The surface covered by the binder was a largely hydrophobic strand edge, with its neighbouring loops and helices, on inositol-phosphate phosphatase from Octopus vulgaris. Structures and binding changes were all computed, not measured, and reflect how a structure prediction model rated each variant's interface.

Target sequence: MFRGGSPLVIVYTIIQEKLYSAKKGQGAYCNSEEISVSGQTELKKALVFSEFGSHRDPKKLEIKFGNMYNIIMKSHGIRAQGSAALDLCGVACGQADAFVEYGIHVWDIAAGILIATEAGATVMDPNNGGKLDMMNRRILCASSRSLAHQLRSQIKSQEFIPD

Starting minibinder, 90 residues: RRRRRRRFRIKFEFGDIEIVLSERDDNKLVAVVELDTPGTDEEDLIRLVRRIARAVAKALRERGQPVKSLKITLTADDDRLRIFIEIRLP

Backbone model:
Amino acid sequence: MFRGGSPLVIVYTIIQEKLYSAKKGQGAYCNSEEISVSGQTELKKALVFSEFGSHRDPKKLEIKFGNMYNIIMKSHGIRAQGSAALDLCGVACGQADAFVEYGIHVWDIAAGILIATEAGATVMDPNNGGKLDMMNRRILCASSRSLAHQLRSQIKSQEFIPD
Amino acid sequence: RRRRRRRFRIKFEFGDIEIVLSERDDNKLVAVVELDTPGTDEEDLIRLVRRIARAVAKALRERGQPVKSLKITLTADDDRLRIFIEIRLP
């Protein structure tokens, strides 16, 4: 959670040569061009980002495997980019249609959330569909509210110790 | 307060900033830098991010440390700047 507001965020990756930025209320940009979500509303047509993370608890991994199975069976596919920040930026620019992950940390998603929401994404708590608390180690982000609810219906909830 | 102890660390200077990359799980090196930067405009921050990325890449290259990827995340509010640097190793 940003203190005193969050006027500017940047995510930069050298390999892709992409610089994503956003200011609250001013939209989202990649390399100085405005970006927006894909607008996809149907899970069966959606490309979904999701990550395994770094933890190796067998029970949590079993739930993640189950969630990925459900998503694969109901969507166009799953991809893992290896970075929650880049997954959120990818939804923001329409590279993918949604992102869901458990076990993330606030420093991995704080900038990406603003970039995604300024690009038009819906962000919610995947466990209950409510407002996201960045400290609770989980996130669902989708290019539309309808897609967000469809995706959430396919996943089993998990809990992690908050940040 | 001391940060969590790390097995592998790389230190280098970038202007007034000391960047300390410490090993984390999953073949990552991570640094977090917090600065007081009142009044810094967006273009200056974009240039700062690019310069930090180049400096980090150069320092790793000079130490012979291969790199799979380098990512910088910056958040700036009124008086504070937080920079998160993440490097994935092969």
């Amino acid at each position: 959670m940003f203190r005193g507001g969050s006027p500017l965020v940047i995510v930069y990756t050298i390999i892709q040569e992409k610089l994503y930025s956003a200011k609250k209320g001013q939209g989202a940009y990649c390399n100085s061009e405005e970006i927006s979500v894909s607008g996809q509303t149907e899970l069966k047509k959606a490309l979904v980002f999701s990550e395994f993370g770094s933890h190796r608890d067998p029970k949590k991994l079993e739930i993640k495997f189950g969630n990925m199975y459900n998503i694969i069976m109901k969507s166009h596919g799953i991809r893992a980019q290896g970075s929650a920040a880049l997954d959120l930026c990818g939804v923001a620019c329409g590279q993918a249609d949604a992102f869901v992950e458990y076990g993330i940390h606030v420093w991995d998603i704080a900038a990406g959330i603003l970039i995604a929401t300024e690009a038009g994404a819906t962000v919610m708590d995947p466990n209950n569909g409510g407002k996201l608390d960045m400290m609770n180690r989980r996130i669902l982000c989708a290019s539309s509210r309808s897609l967000a609810h469809q995706l959430r219906s396919q996943i089993k909830s998990q809990e992690f110790i908050p940040d | 307060r001391r940060r969590r102890r790390r097995r592998f660390r790389i230190k280098f200077e970038f202007g007034d900033i000391e960047i300390v990359l410490s090993e984390r799980d999953d073949n990552k090196l991570v640094a977090v830098v917090e600065l007081d930067t009142p009044g810094t405009d967006e273009e200056d921050l974009i240039r700062l991010v690019r310069r930090i990325a180049r400096a980090v890449a150069k320092a790793l290259r000079e130490r012979g440390q291969p790199v799979k990827s380098l990512k910088i995340t910056l958040t700036a509010d009124d008086d504070r700047l937080r920079i998160f640097i993440e490097i994935r190793l092969p």

The binder's fourth strand lay along that edge, its Leu70, Ile72, Leu74 and Ala76 forming backbone hydrogen bonds with target Ile14, Tyr12, Ile10 and Leu8, respectively. Its first helix covered target Leu8, Ile10, Tyr12 and Leu19, and its fifth strand reached target Trp107. A script chose the swaps, and each candidate was built from and compared with the best design so far.

Candidate 1 made the swap Lys68Arg in the fourth strand, where the lysine grazed target Ile15. The ranking hardly moved, and the swap was not kept. Arginine made the same marginal contact, as might be expected when one long, positive side chain replaces another.

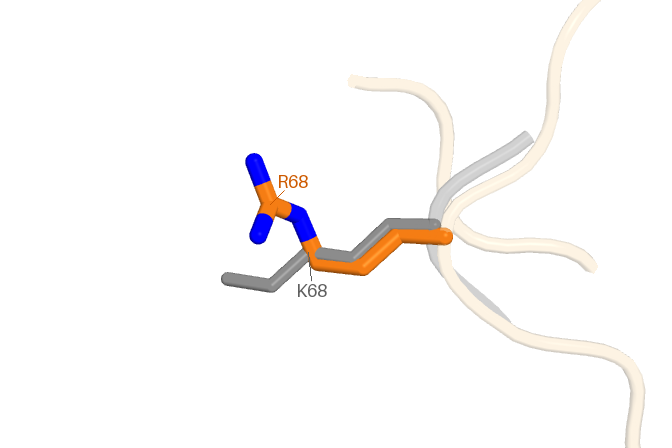
Lys68Arg, with no target residue near enough to draw; close-ups show the old side chain in gray, the new one in orange and target residues in blue. Dashes in these pictures mark polar contacts in a single prediction; the text counts only contacts that most of the models share.

Candidate 2 combined Ile46Met in the first helix with Leu74Phe in the fourth strand. Ile46 had rested against target Leu19, and Leu74 against its backbone partner, target Ile10. The pair ranked lower and was dropped. The binder could not be placed reliably, so its new contacts were unknown. The ring may have crowded the strand pairing, or flexible methionine may have fitted less snugly.

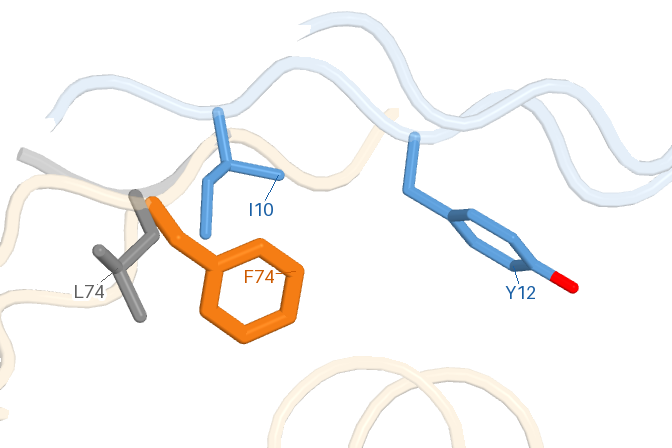
Leu74Phe beside target Ile10 and Tyr12.

In candidate 3, Ile72Trp changed the strand residue whose backbone paired with target Tyr12. It was predicted to bind far more weakly and was discarded. No dependable binding arrangement emerged. Tryptophan can form the same backbone bonds, so its bulk was the likelier problem.

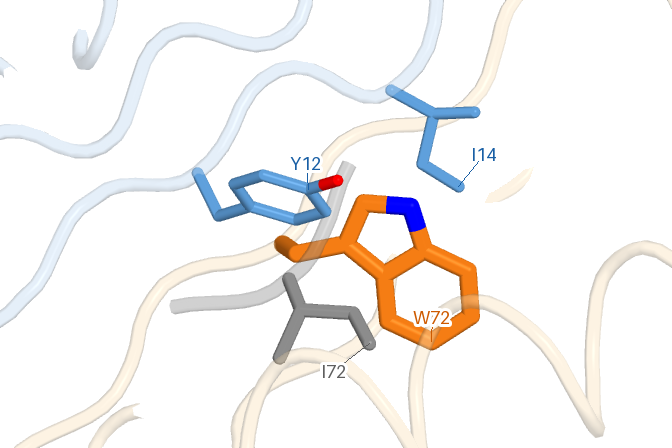
Ile72Trp with target Tyr12 and Ile14.

Candidate 4 carried Val49Gln, at a first-helix position nestled against target Ile10 and Tyr12. It ranked far lower and was set aside. The binder's placement became uncertain, plausibly because a longer, polar side chain is costly to bury in a hydrophobic patch without hydrogen-bond partners.

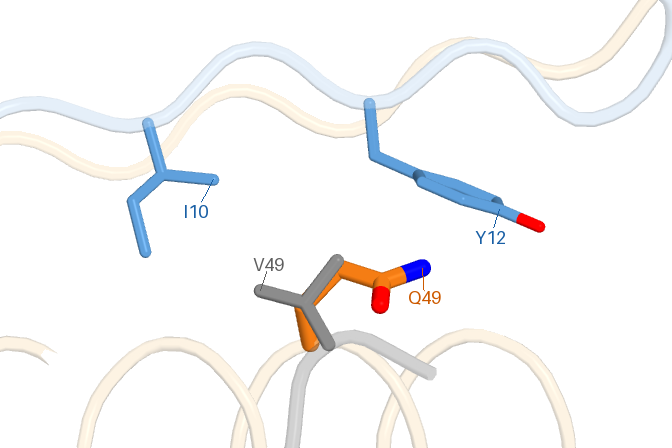
Val49Gln with target Ile10 and Tyr12.

Arg88Ser, candidate 5, replaced a fifth-strand arginine that donated a hydrogen bond to the backbone of target Gly82. Predicted binding was essentially unchanged, and arginine stayed. Serine had no lasting contact with the target, suggesting that the bond contributed little.

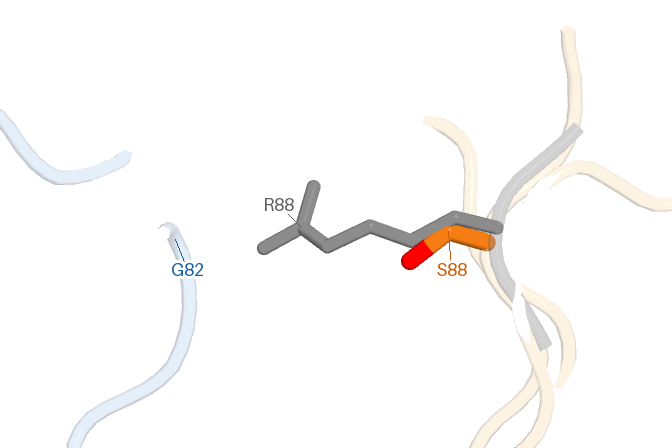
Arg88Ser near target Gly82.

Candidate 6 introduced Phe84Trp in the fifth strand, where the phenyl ring lay against target Trp107. It ranked about level and was not adopted. The larger ring met the same partner, apparently gaining nothing from its extra surface.

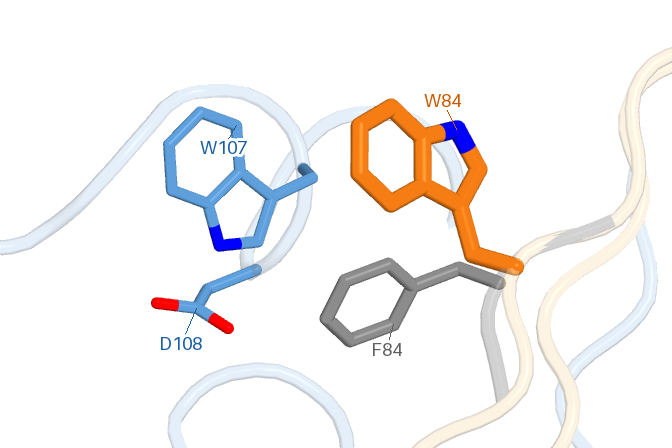
Phe84Trp with target Trp107 and Asp108.

Candidate 7 altered the same ring beside target Trp107 with Phe84Tyr. The ranking held steady, leaving the starting design in place. Tyrosine preserved the contact, and its hydroxyl seemed to find no useful partner.

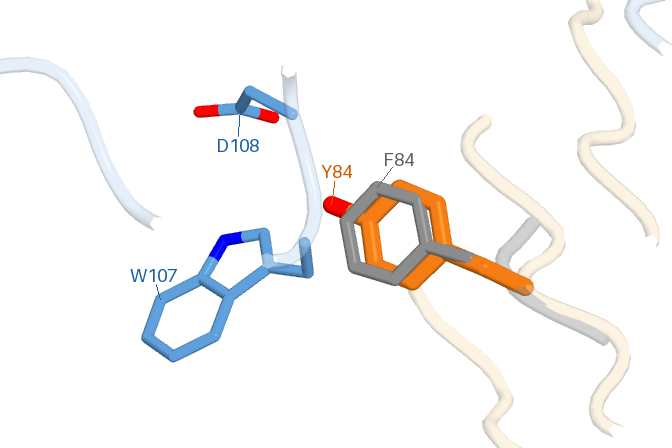
Phe84Tyr with target Trp107 and Asp108.

Candidate 8 was Thr73Ile, in the fourth strand, where threonine lightly brushed target Ile10, Val11, Ala85 and Ala111. The swap was predicted to boost binding greatly, and this became the best design so far. Isoleucine settled against target Val11. It retains threonine's strand-friendly branching but replaces the hydroxyl with an ethyl group, which probably filled this nonpolar space better.

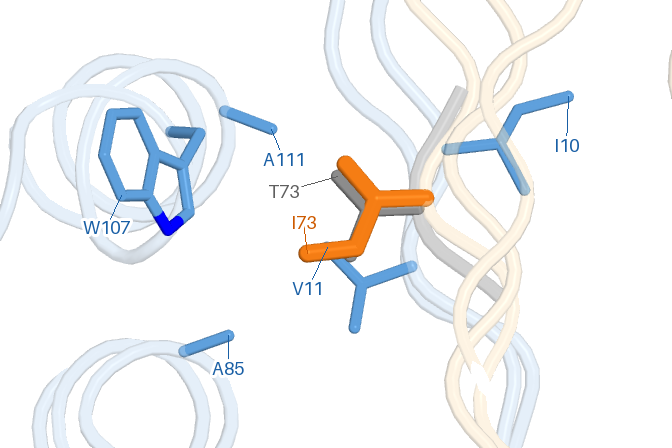
Thr73Ile among target Ile10, Val11, Ala85, Trp107 and Ala111.

Candidate 9 joined Leu70Phe and Ile72Arg in the same strand. Leu70 had met target Ile14 through both backbone bonding and packing, while Ile72 paired with target Tyr12. The design ranked far lower, and neither swap survived. Its position on the target was unresolved. Either swap could have been responsible, though the earlier tryptophan result hinted that position 72 tolerates large side chains poorly.

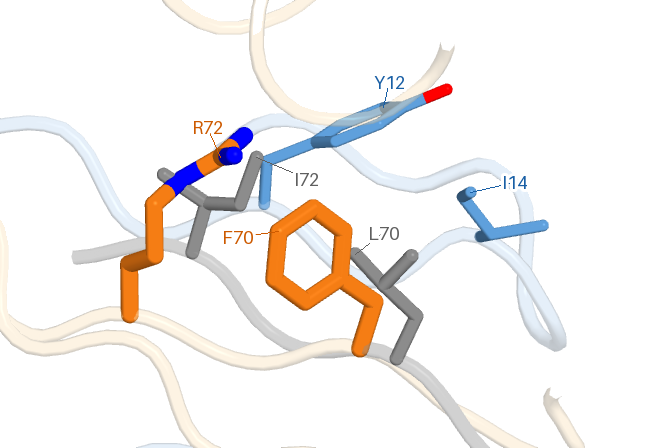
Leu70Phe and Ile72Arg, laid onto the earlier design's pose, with target Tyr12 and Ile14.

Candidate 10 paired Arg50Glu in the first helix with Ala76Arg in the fourth strand. Arg50 had leaned on target Leu19, and the Ala76 backbone had bonded to target Leu8. Together the swaps were predicted to diminish binding sharply, and both were dropped. Glu50 made no consistent target contact, whereas Arg76 kept the backbone bond. Binder Asp77 gained contact with target Phe2 and Arg3, including a hydrogen bond to the Arg3 backbone. Lost packing at position 50 or added bulk and charge at 76 may have outweighed those gains.

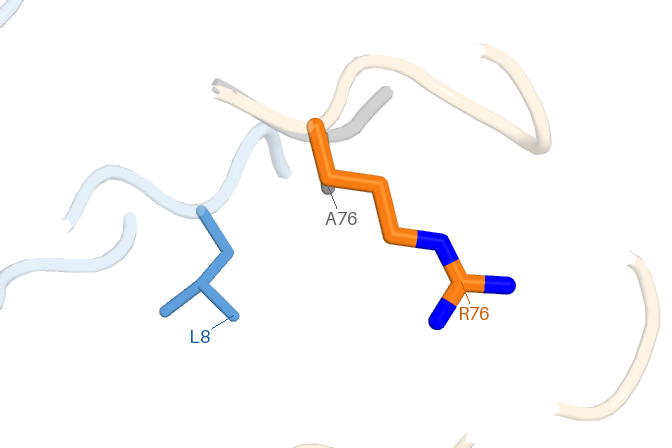
Ala76Arg beside target Leu8.

Asp25Asn, candidate 11, neutralized a binder loop residue that did not engage the target. It ranked much the same and was not retained. Asparagine also stayed clear of the interface, probably explaining why the charge mattered little.

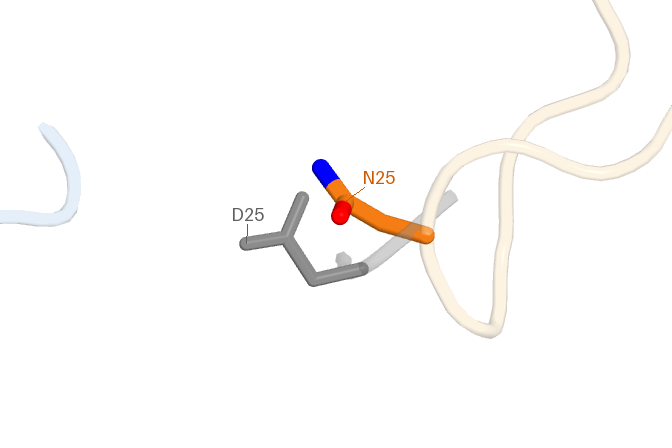
Asp25Asn, with no target residue close enough to show.

Candidate 12 made the swap Arg50Lys, replacing the helix arginine that touched target Leu19. It was predicted to bind more tightly and was carried forward. Lysine lay against both target Tyr12 and Leu19, recovering a Tyr12 contact that arginine had made in the starting design. Its slender hydrocarbon stem may have fitted this patch better while keeping a positive tip.

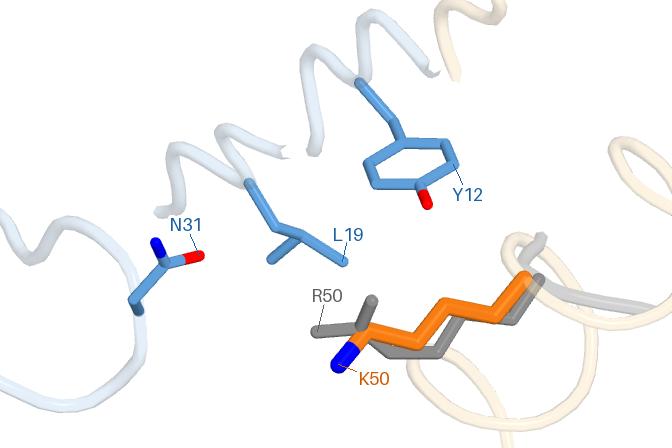
Arg50Lys with target Tyr12, Leu19 and Asn31.

In candidate 13, Lys50Ile exchanged that lysine on target Tyr12 and Leu19 for a branched, nonpolar residue. It ranked lower, so lysine remained. Isoleucine touched the same residues, and the contacts alone did not explain the drop. Lysine's charge, reach or greater preference for helices may have counted.

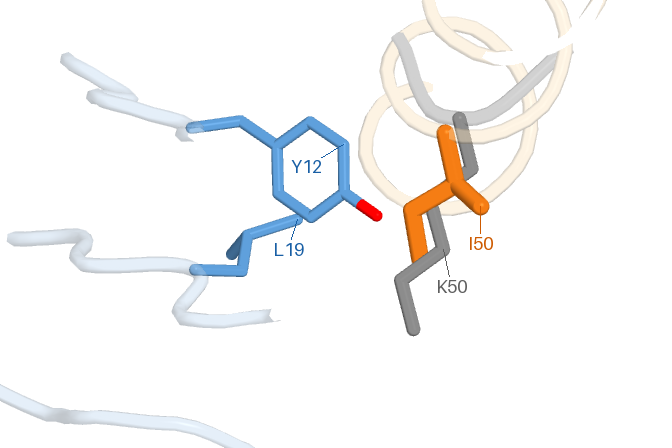
Lys50Ile with target Tyr12 and Leu19.

Candidate 14 placed Thr75Ile in the fourth strand. In the best design so far, this threonine only skimmed target Leu8 and Val9. The candidate ranked higher, and the swap was kept. Isoleucine pressed against target Val9 and Ala111, which had been threonine's partners at the start. As at position 73, a branched hydrophobic side chain seemed to suit nonpolar surroundings better than a hydroxyl did.

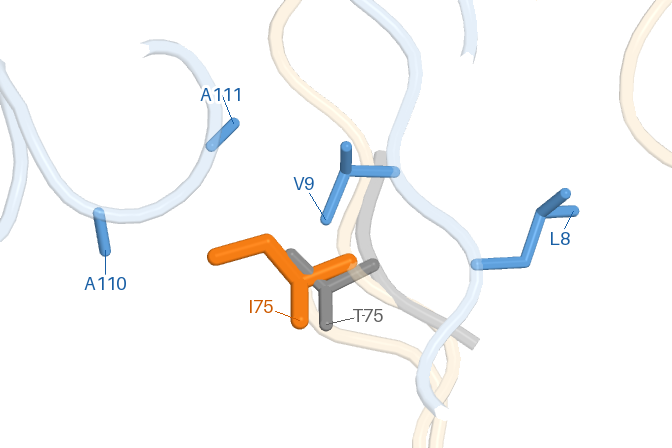
Thr75Ile among target Leu8, Val9, Ala110 and Ala111.

Candidate 15, Asp77Arg, reversed the charge of a loop residue resting on target Pro7. Predicted binding stayed about level, and aspartate was retained. Arginine held on to Pro7, reached target Phe2 and Arg3, and hydrogen-bonded to the Arg3 backbone. This end of the target chain may be too mobile for such contacts to add much.

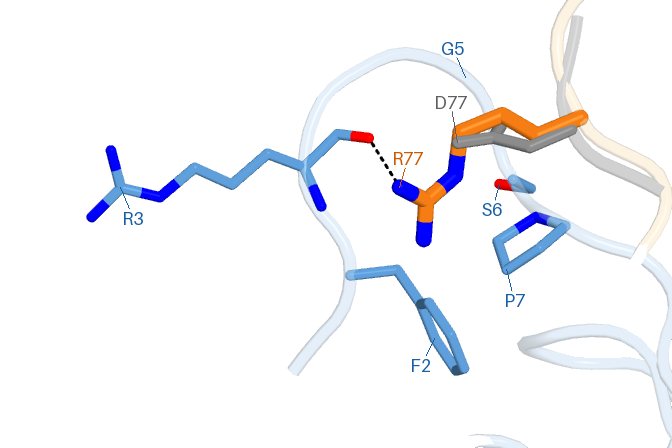
Asp77Arg with target Phe2, Arg3, Gly5, Ser6 and Pro7.

With Phe84Val, candidate 16 removed the ring that sat against target Trp107. The ranking showed no clear change, and phenylalanine stayed. Valine scarcely reached Trp107, while binder Asp25 and Lys71 picked up contacts with target Ser54 and Ala85, respectively. Either these compensated or, consistent with the level results for tryptophan and tyrosine, position 84 carried little weight.

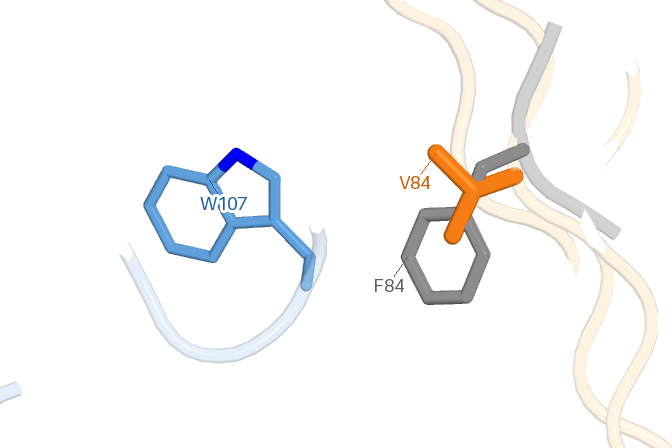
Phe84Val beside target Trp107.

Candidate 17 brought Asp44Gly and Ala57Tyr into the first helix. Asp44 had no persistent target partner, and Ala57 only just reached target Ile14. The pair ranked higher, and both swaps were kept. Tyr57 spread over target Ile14 and Ile15, while Gly44 remained out of contact. A ring covering these hydrophobic residues was a plausible cause, but neither swap was tested alone.

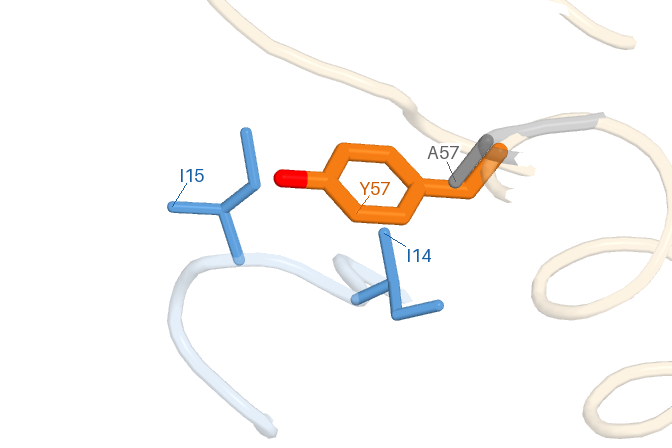
Ala57Tyr with target Ile14 and Ile15.

That candidate was the best overall. Carrying Asp44Gly, Arg50Lys, Ala57Tyr, Thr73Ile and Thr75Ile, it ranked far higher than the start, and its interface was predicted with confidence.

Final sequence: RRRRRRRFRIKFEFGDIEIVLSERDDNKLVAVVELDTPGTDEEGLIRLVKRIARAVYKALRERGQPVKSLKIILIADDDRLRIFIEIRLP

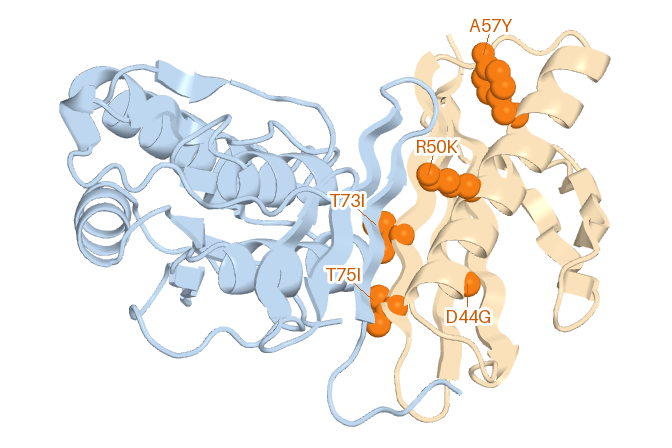
The whole final complex, with the target in pale blue, the binder in pale orange and side chains that differ from the start as orange spheres.

The predictions favored a binder that paired with the target's strand edge through the backbone of positions 70, 72, 74 and 76, with branched hydrophobic side chains at 73 and 75. Isoleucine at 73 gave the largest gain, although its contact with target Val11 was not among the clear ones in the final structure. On the helix, they favored keeping nonpolar residues such as Val49 over target Ile10 and Tyr12, and preferred lysine at 50 to arginine or isoleucine against target Tyr12 and Leu19. Tyrosine at 57, tested only alongside Gly44, extended that cover to target Ile14 and Ile15.

Swaps at binder positions 25, 68, 77, 84 and 88 made little difference, even when they added contacts. The clearest things to avoid, by these predictions, were a bulky ring at 72 and a polar side chain at 49. Ile46Met with Leu74Phe, Leu70Phe with Ile72Arg, and Arg50Glu with Ala76Arg were disfavored as pairs, a pattern consistent with keeping the side chains of the pairing positions compact and aliphatic.